# Side-chain substitutions in a minibinder for a ferritin-like protein

The target is a ferritin-like domain-containing protein from Salinimicrobium.

Target sequence: MKTTRESAKERSHDQVVHCLQVLLEKNYDAAKDYKIAVERAENNDLKQFLKKQVVRRDHYTTELDKLIHSLNAKPKEKGSLTGSLHRTWLNLKSSIGKDTDQTLLKECLQGEKQSIEEYEDKLSKHKIPPHIKEVLQRQLKEMRSTYENVKSMEDIPTGQV

Starting binder sequence: SEVERALRRIAADAREIYADEPDAEVRRKLDIQYRRLRELGPPPETVRLMTQVLDDYAEERLN

Predicted starting complex, target first:
Amino acid sequence: MKTTRESAKERSHDQVVHCLQVLLEKNYDAAKDYKIAVERAENNDLKQFLKKQVVRRDHYTTELDKLIHSLNAKPKEKGSLTGSLHRTWLNLKSSIGKDTDQTLLKECLQGEKQSIEEYEDKLSKHKIPPHIKEVLQRQLKEMRSTYENVKSMEDIPTGQV
Amino acid sequence: SEVERALRRIAADAREIYADEPDAEVRRKLDIQYRRLRELGPPPETVRLMTQVLDDYAEERLN
């Protein structure tokens, strides 16, 4: 029979694993979103910028996989149905709109904002071990930087990356 | 068509993502998706088409 302290420790561990799985799922969805955006983008500079974001998001998934394994859990290596709905709409918008690159930039901005909010939520609501927290905070800092870059591109015709 | 391929992707994704989930969890998660779809904000016709794909999947999986 587990003590109260042992039960609390297991709940805390399970909560950390759950947080990482949610963030992993978000990053799988984001990487898939960026891959569609790469295919649809018309401006070559934008296309190159988007390819960098695919690489960045894939790197986050690798880091999160390692963290989840270090906690003796199995990473859930798949996206979400919510992400699938989003990608379906993204695909349709970008295939029939006349301002495809602007549509993609707006979606990138929204995607980065949603990721930032998810990371901030998990970091604020859960007690996360310092070595994991450092990884998440670095990823969050990079997402904030990406958000500002996309925001600046939205105000200027595509061609500045 | 490209629209039909995009819609079929939703069904394929649902089958893959929910393959290992209990029916009660699938029902709960699908209910969330209808709200998420409206929040996503597609035009009414697109919402109707995507909703139909979710309804068809729900019928296939849960009935």

All structures and binding outcomes described here are computed predictions rather than measurements.

## Ile10 to Lys and Pro42 to Ile

The starting design is the first parent. Its Ile10, in helix 1, rests against target Leu85 and Thr88, and its loop residue Pro42 against target Trp89. With Lys and Ile in their places, the mutant is predicted to engage the target far less strongly than the parent. No reliable pose emerges, perhaps because burying a charge beside leucine is costly, although either substitution could be responsible.

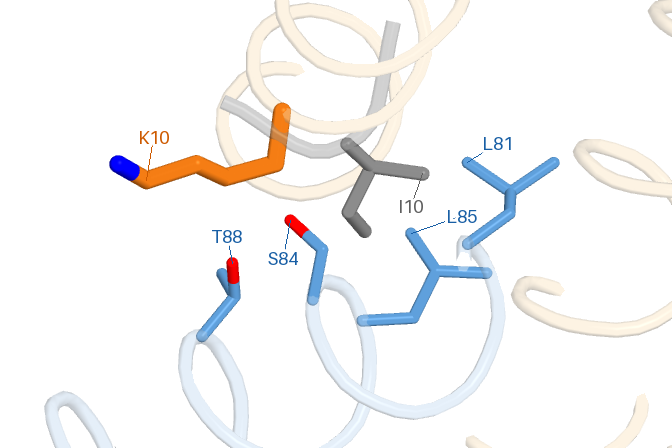
Ile10 to Lys near target Leu81, Ser84, Leu85 and Thr88, with the old side chain gray, the new one orange and target residues blue. Here and below, any dashes link polar atoms that lie close in one sampled model; some don't hold up in repeat predictions, and the text doesn't count them.

## Arg9 to Val and Thr46 to Lys

Binder Arg9 grazes target Ser84, while Thr46, in helix 3, lies against target Trp89. The mutant is modelled as a severely compromised binder with no dependable pose. Lysine may suit this nonpolar patch poorly, but its effect is not isolated.

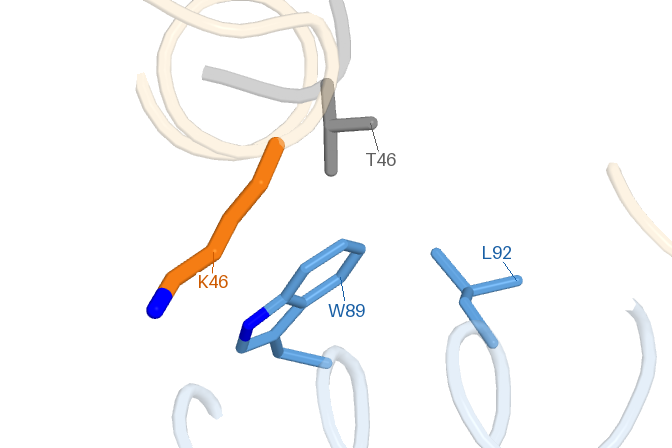
Thr46 to Lys, overlaid on the parent's pose, with target Trp89 and Leu92.

## Ala6 to Gly and Gln33 to Ala

Binder Ala6 touches target Leu92. Gln33, in helix 2, contacts target Leu81 and Thr82, hydrogen bonding to the latter's side chain and backbone. Taken together, the substitutions appear to favor predicted binding, and the mutant becomes the parent.

Gly6 only brushes target Thr88, and Ala33 keeps just the Leu81 contact. Binder Leu54 now reaches Leu81 too, while Val3 loses target Leu92. A small residue at position 33 may let Leu81 settle in better, though Gly6 could also contribute.

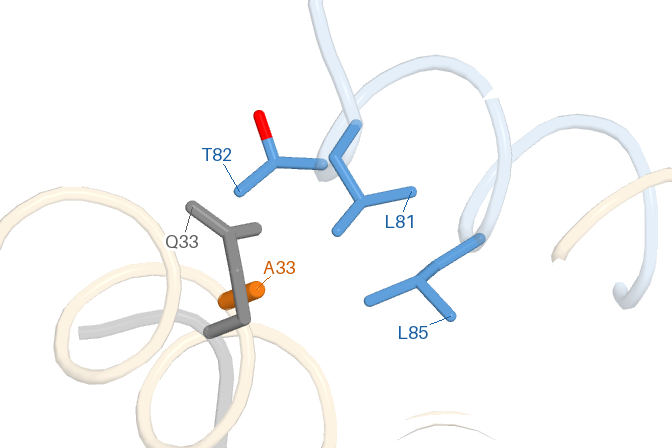
Gln33 to Ala, with target Leu81, Thr82 and Leu85.

## Ala33 to Arg and Leu54 to His

Binder Ala33 and Leu54 both meet target Leu81, and Leu54, in helix 3, also meets target Leu85. This mutant is predicted to bind far more weakly than the parent. It cannot be placed with confidence, plausibly because large polar groups make poor partners for these leucines.

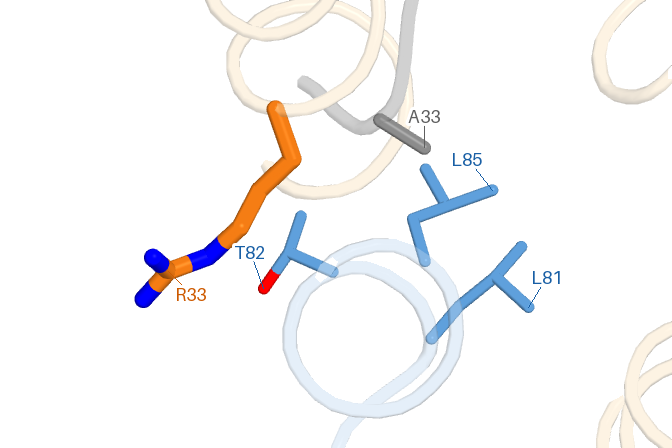
Ala33 to Arg, overlaid on the parent's pose, with target Leu81, Thr82 and Leu85.

## Arg9 to Trp and Leu37 to Phe

Binder Arg9 and Leu37, in helices 1 and 2, make glancing contact with target Ser84 and Leu85, respectively. In the prediction, the mutant behaves as a much poorer binder. It docks differently, with Trp9 against target His86 and Trp89, and Phe37 against target Thr88. The added aromatic bulk may not fit the original arrangement.

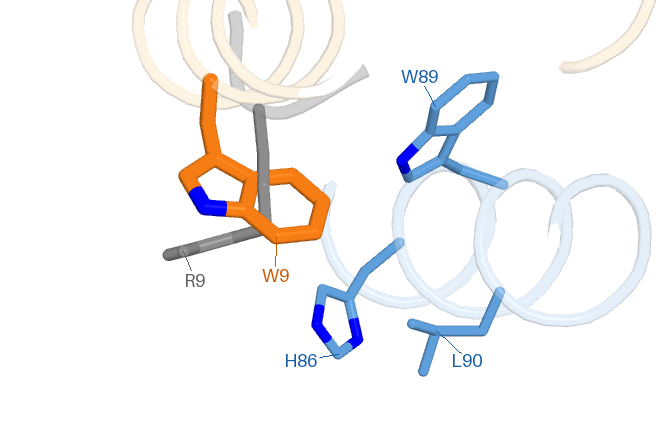
Arg9 to Trp, with the parent overlaid on the mutant's pose, beside target His86, Trp89 and Leu90.

## Thr46 to Leu

In the current parent, Thr46 only skims target Trp89 and Leu92. Taken on its own, the substitution to Leu appears to favor computed binding, and it is carried forward.

Leu46 packs against both target residues. Binder Val3 regains target Leu92, although Leu54 loses target Leu85. Longer than threonine and lacking its hydroxyl, leucine probably covers this hydrophobic patch more fully without taking a polar group out of water.

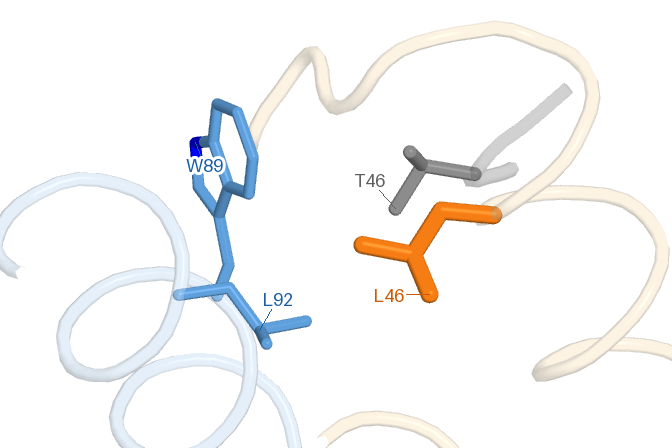
Thr46 to Leu, with target Trp89 and Leu92.

## Leu30 to Met

Binder Leu30, in helix 2, lies just within reach of target Leu81. The Met mutant is expected to engage the target about as strongly as the parent, which is retained. Met30 makes no persistent contact, while binder Leu54 recovers target Leu85. This peripheral site seems to tolerate a similar nonpolar residue.

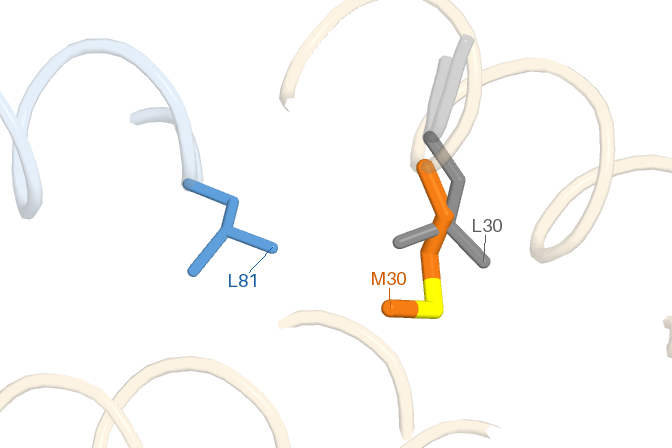
Leu30 to Met, with target Leu81.

## Leu40 to Arg and Leu54 to Gln

Binder Leu40, in helix 2, nestles among target Leu85, His86 and Trp89, while Leu54 touches target Leu81. The mutant is modelled as a greatly weakened binder without a settled pose. Replacing both leucines with polar residues probably removes much of the hydrophobic cover for this target helix.

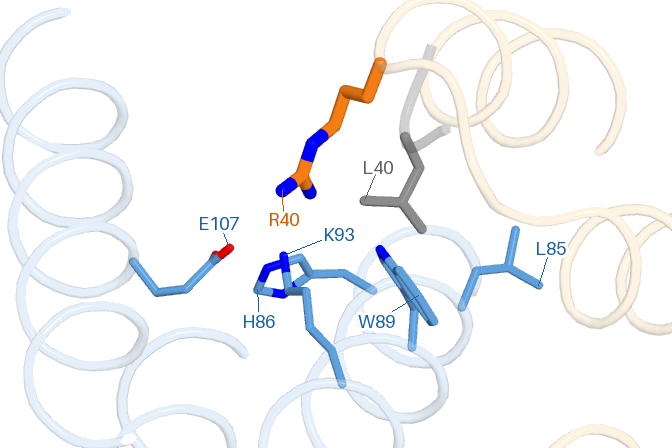
Binder Leu40 to Arg, overlaid on the parent's pose, with target Leu85, His86, Trp89, Lys93 and Glu107.

## Glu2 to Phe and Glu21 to Pro

Binder Glu2, in helix 1, forms a salt bridge with target Arg40, hydrogen bonds to target Asn91 and touches target Leu92. Binder loop residue Glu21 pairs with target Lys76. Together, the substitutions appear to disfavor predicted binding strongly. No trustworthy pose results. Neither replacement can form a salt bridge, and proline may also distort the loop.

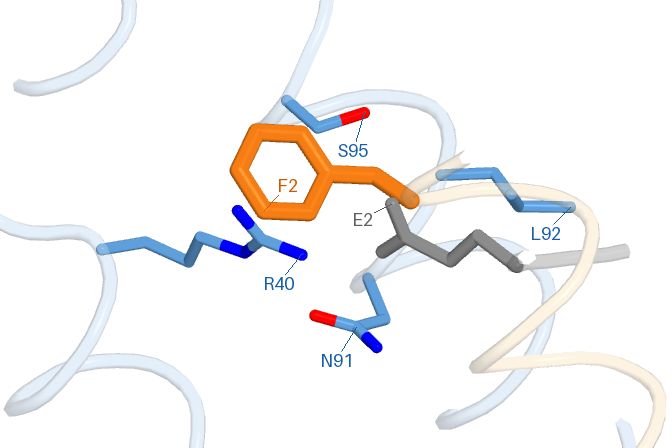
Glu2 to Phe, overlaid on the parent's pose, with target Arg40, Asn91, Leu92 and Ser95.

## Glu21 to Ser

Here only binder Glu21, the partner of target Lys76, is replaced. The mutant is predicted to hold the target far less strongly than the parent, and its placement is uncertain. Serine is polar but short and uncharged, which suggests that the salt bridge helps anchor the binder.

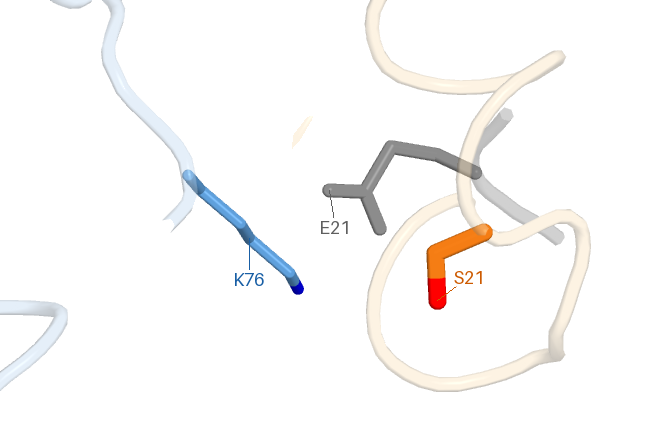
Glu21 to Ser, overlaid on the parent's pose, with target Lys76.

## Ala33 to Gln and Leu49 to Arg

Binder Ala33 touches target Leu81, whereas Leu49, in helix 3, has no lasting target contact. The mutant behaves computationally as a compromised binder.

Gln33 restores the hydrogen bonds to target Thr82, and Arg49 finds no regular partner. Binder Glu2, Ile17 and Leu54 lose contacts with target Leu92, Lys78 and Leu81, respectively. Glutamine may gain its bonds at the expense of the wider fit, although an effect of Arg49 cannot be excluded.

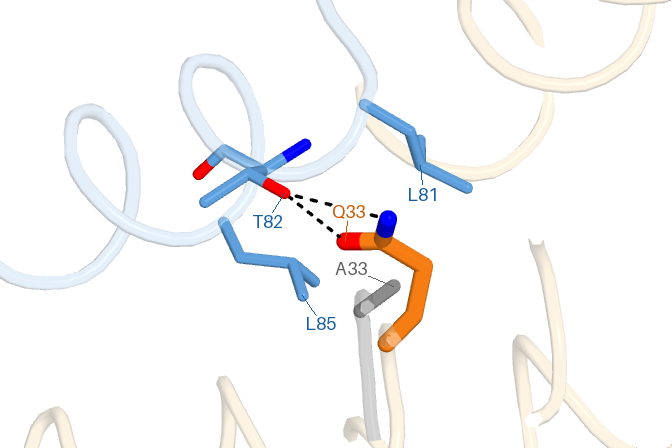
Ala33 to Gln, with target Leu81, Thr82 and Leu85.

## Glu2 to Asp and Glu16 to Lys

Binder Glu2 contacts target Arg40, Asn91 and Leu92, and Glu16, also in helix 1, shares a backbone hydrogen bond with target Lys78. As a pair, the substitutions appear highly unfavorable to modelled binding. Asp2 instead makes a backbone hydrogen bond with target Thr82, and Lys16 has no stable contact. The shorter acid, the charge reversal or both may be responsible.

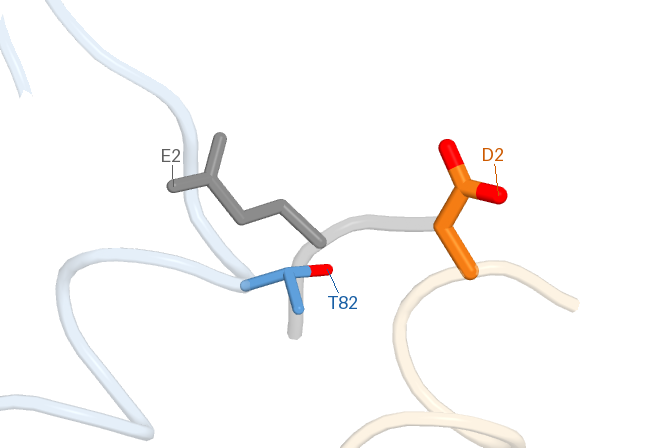
Glu2 to Asp, with the parent overlaid on the mutant's pose, beside target Thr82.

## Ala14 to Leu

Binder Ala14, in helix 1, sits against target Leu81. The Leu mutant is predicted to engage the target much less strongly than the parent. It adopts another pose, with Leu14 on target Trp89. The space beside Leu81 is probably too tight for leucine, despite its suitable chemistry.

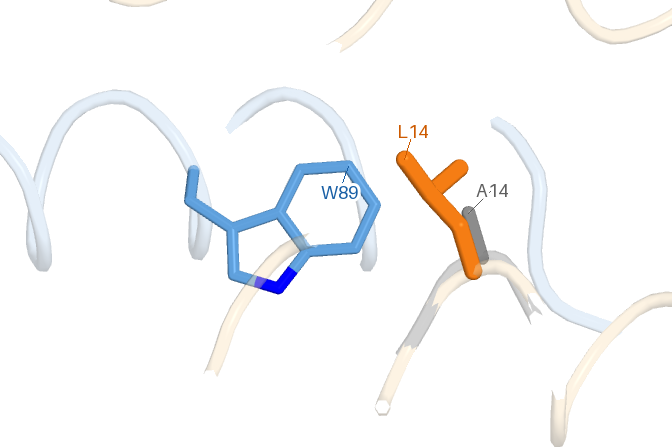
Ala14 to Leu, with the parent overlaid on the mutant's pose, beside target Trp89.

## Arg36 to Asn and Pro42 to Trp

Binder Arg36, in helix 2, leans on target Thr82, and Pro42 on target Trp89. The mutant is computed to be a far poorer binder.

Yet Asn36 hydrogen bonds to Thr82, Trp42 spreads over target Leu85, His86 and Trp89, and binder Gly6 and Leu37 gain contacts. Meanwhile binder Leu40 loses His86 and Trp89, and Glu2 loses target Asn91. The large ring may displace better packing by Leu40, though the two substitutions are not separated.

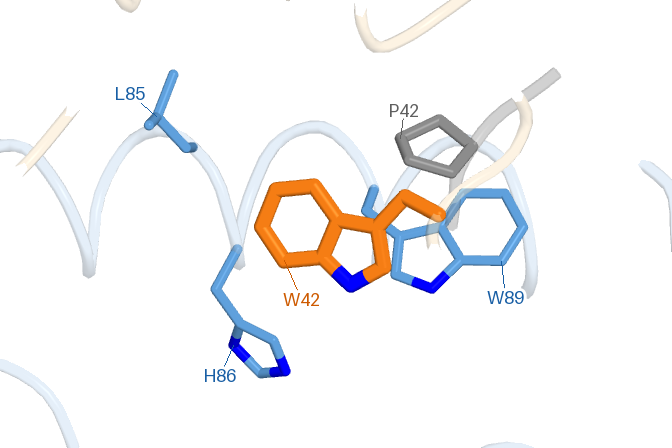
Pro42 to Trp, with target Leu85, His86 and Trp89.

## Gly41 to Ile and Pro42 to Met

In the binder loop, Gly41 brushes target Trp89 and Pro42 rests on it. Jointly, these substitutions appear to disfavor predicted binding sharply, leaving no well-defined pose. Glycine and proline have unusual backbone preferences and may shape the turn beside Trp89.

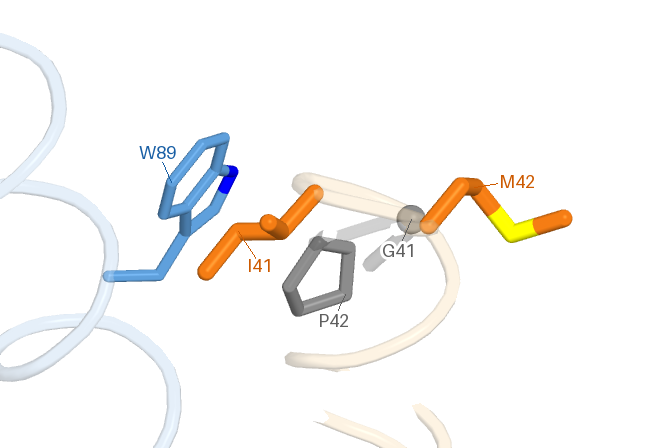
Gly41 to Ile and Pro42 to Met, overlaid on the parent's pose, with target Trp89.

## Glu2 to Gln and Leu46 to Asp

Binder Glu2 pairs with target Arg40, and Leu46 covers target Trp89 and Leu92. The mutant is expected to bind far less strongly than the parent.

The pose shifts: Gln2 makes a backbone hydrogen bond with target Thr82, while Asp46 bonds to target Ser84 and touches Leu85. Binder Val3, Met50 and Leu54 each lose a target leucine contact. Removing a paired charge and adding one at a hydrophobic patch may both contribute.

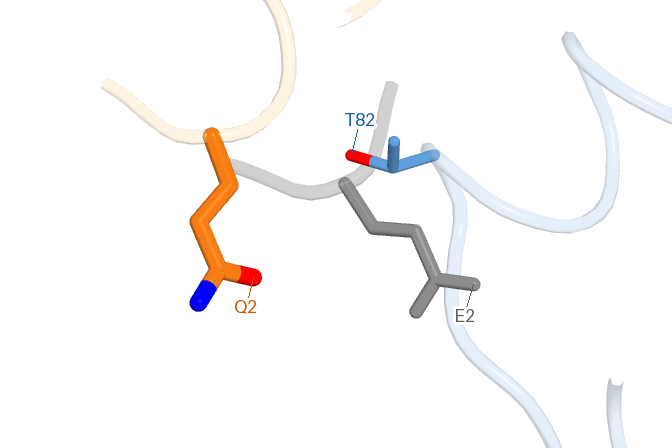
Glu2 to Gln, with the parent overlaid on the mutant's pose, beside target Thr82.

## The final design and what the target wants

The best design carries Ala6 to Gly, Gln33 to Ala and Thr46 to Leu. It is predicted to bind far better than the starting design, with a confidently modelled interface.

Final binder sequence: SEVERGLRRIAADAREIYADEPDAEVRRKLDIAYRRLRELGPPPELVRLMTQVLDDYAEERLN

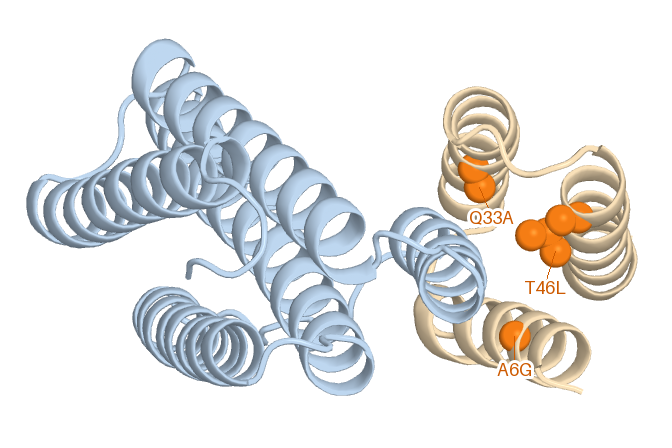
The final complex, with the target pale blue, the binder pale orange and side chains that differ from the start as orange spheres.

The predictions favor nonpolar cover for target Leu81, Leu85, Trp89 and Leu92. Binder Val3, Ile10, Tyr18, Leu40, Pro42, Pro43, Met50 and Leu54 supply it, along with position 46, where leucine is preferred to threonine. Beside target Leu81 they favor small residues: alanine at binder position 14 and, less certainly, at 33.

Around this core, the predictions favor binder Glu21 opposite target Lys76 and probably Glu2 opposite target Arg40, although Glu2 is only ever changed alongside another residue. They argue against placing charges on the hydrophobic face, replacing the loop's Gly41 and Pro42, and adding bulk or hydrogen bonds at the cost of existing packing.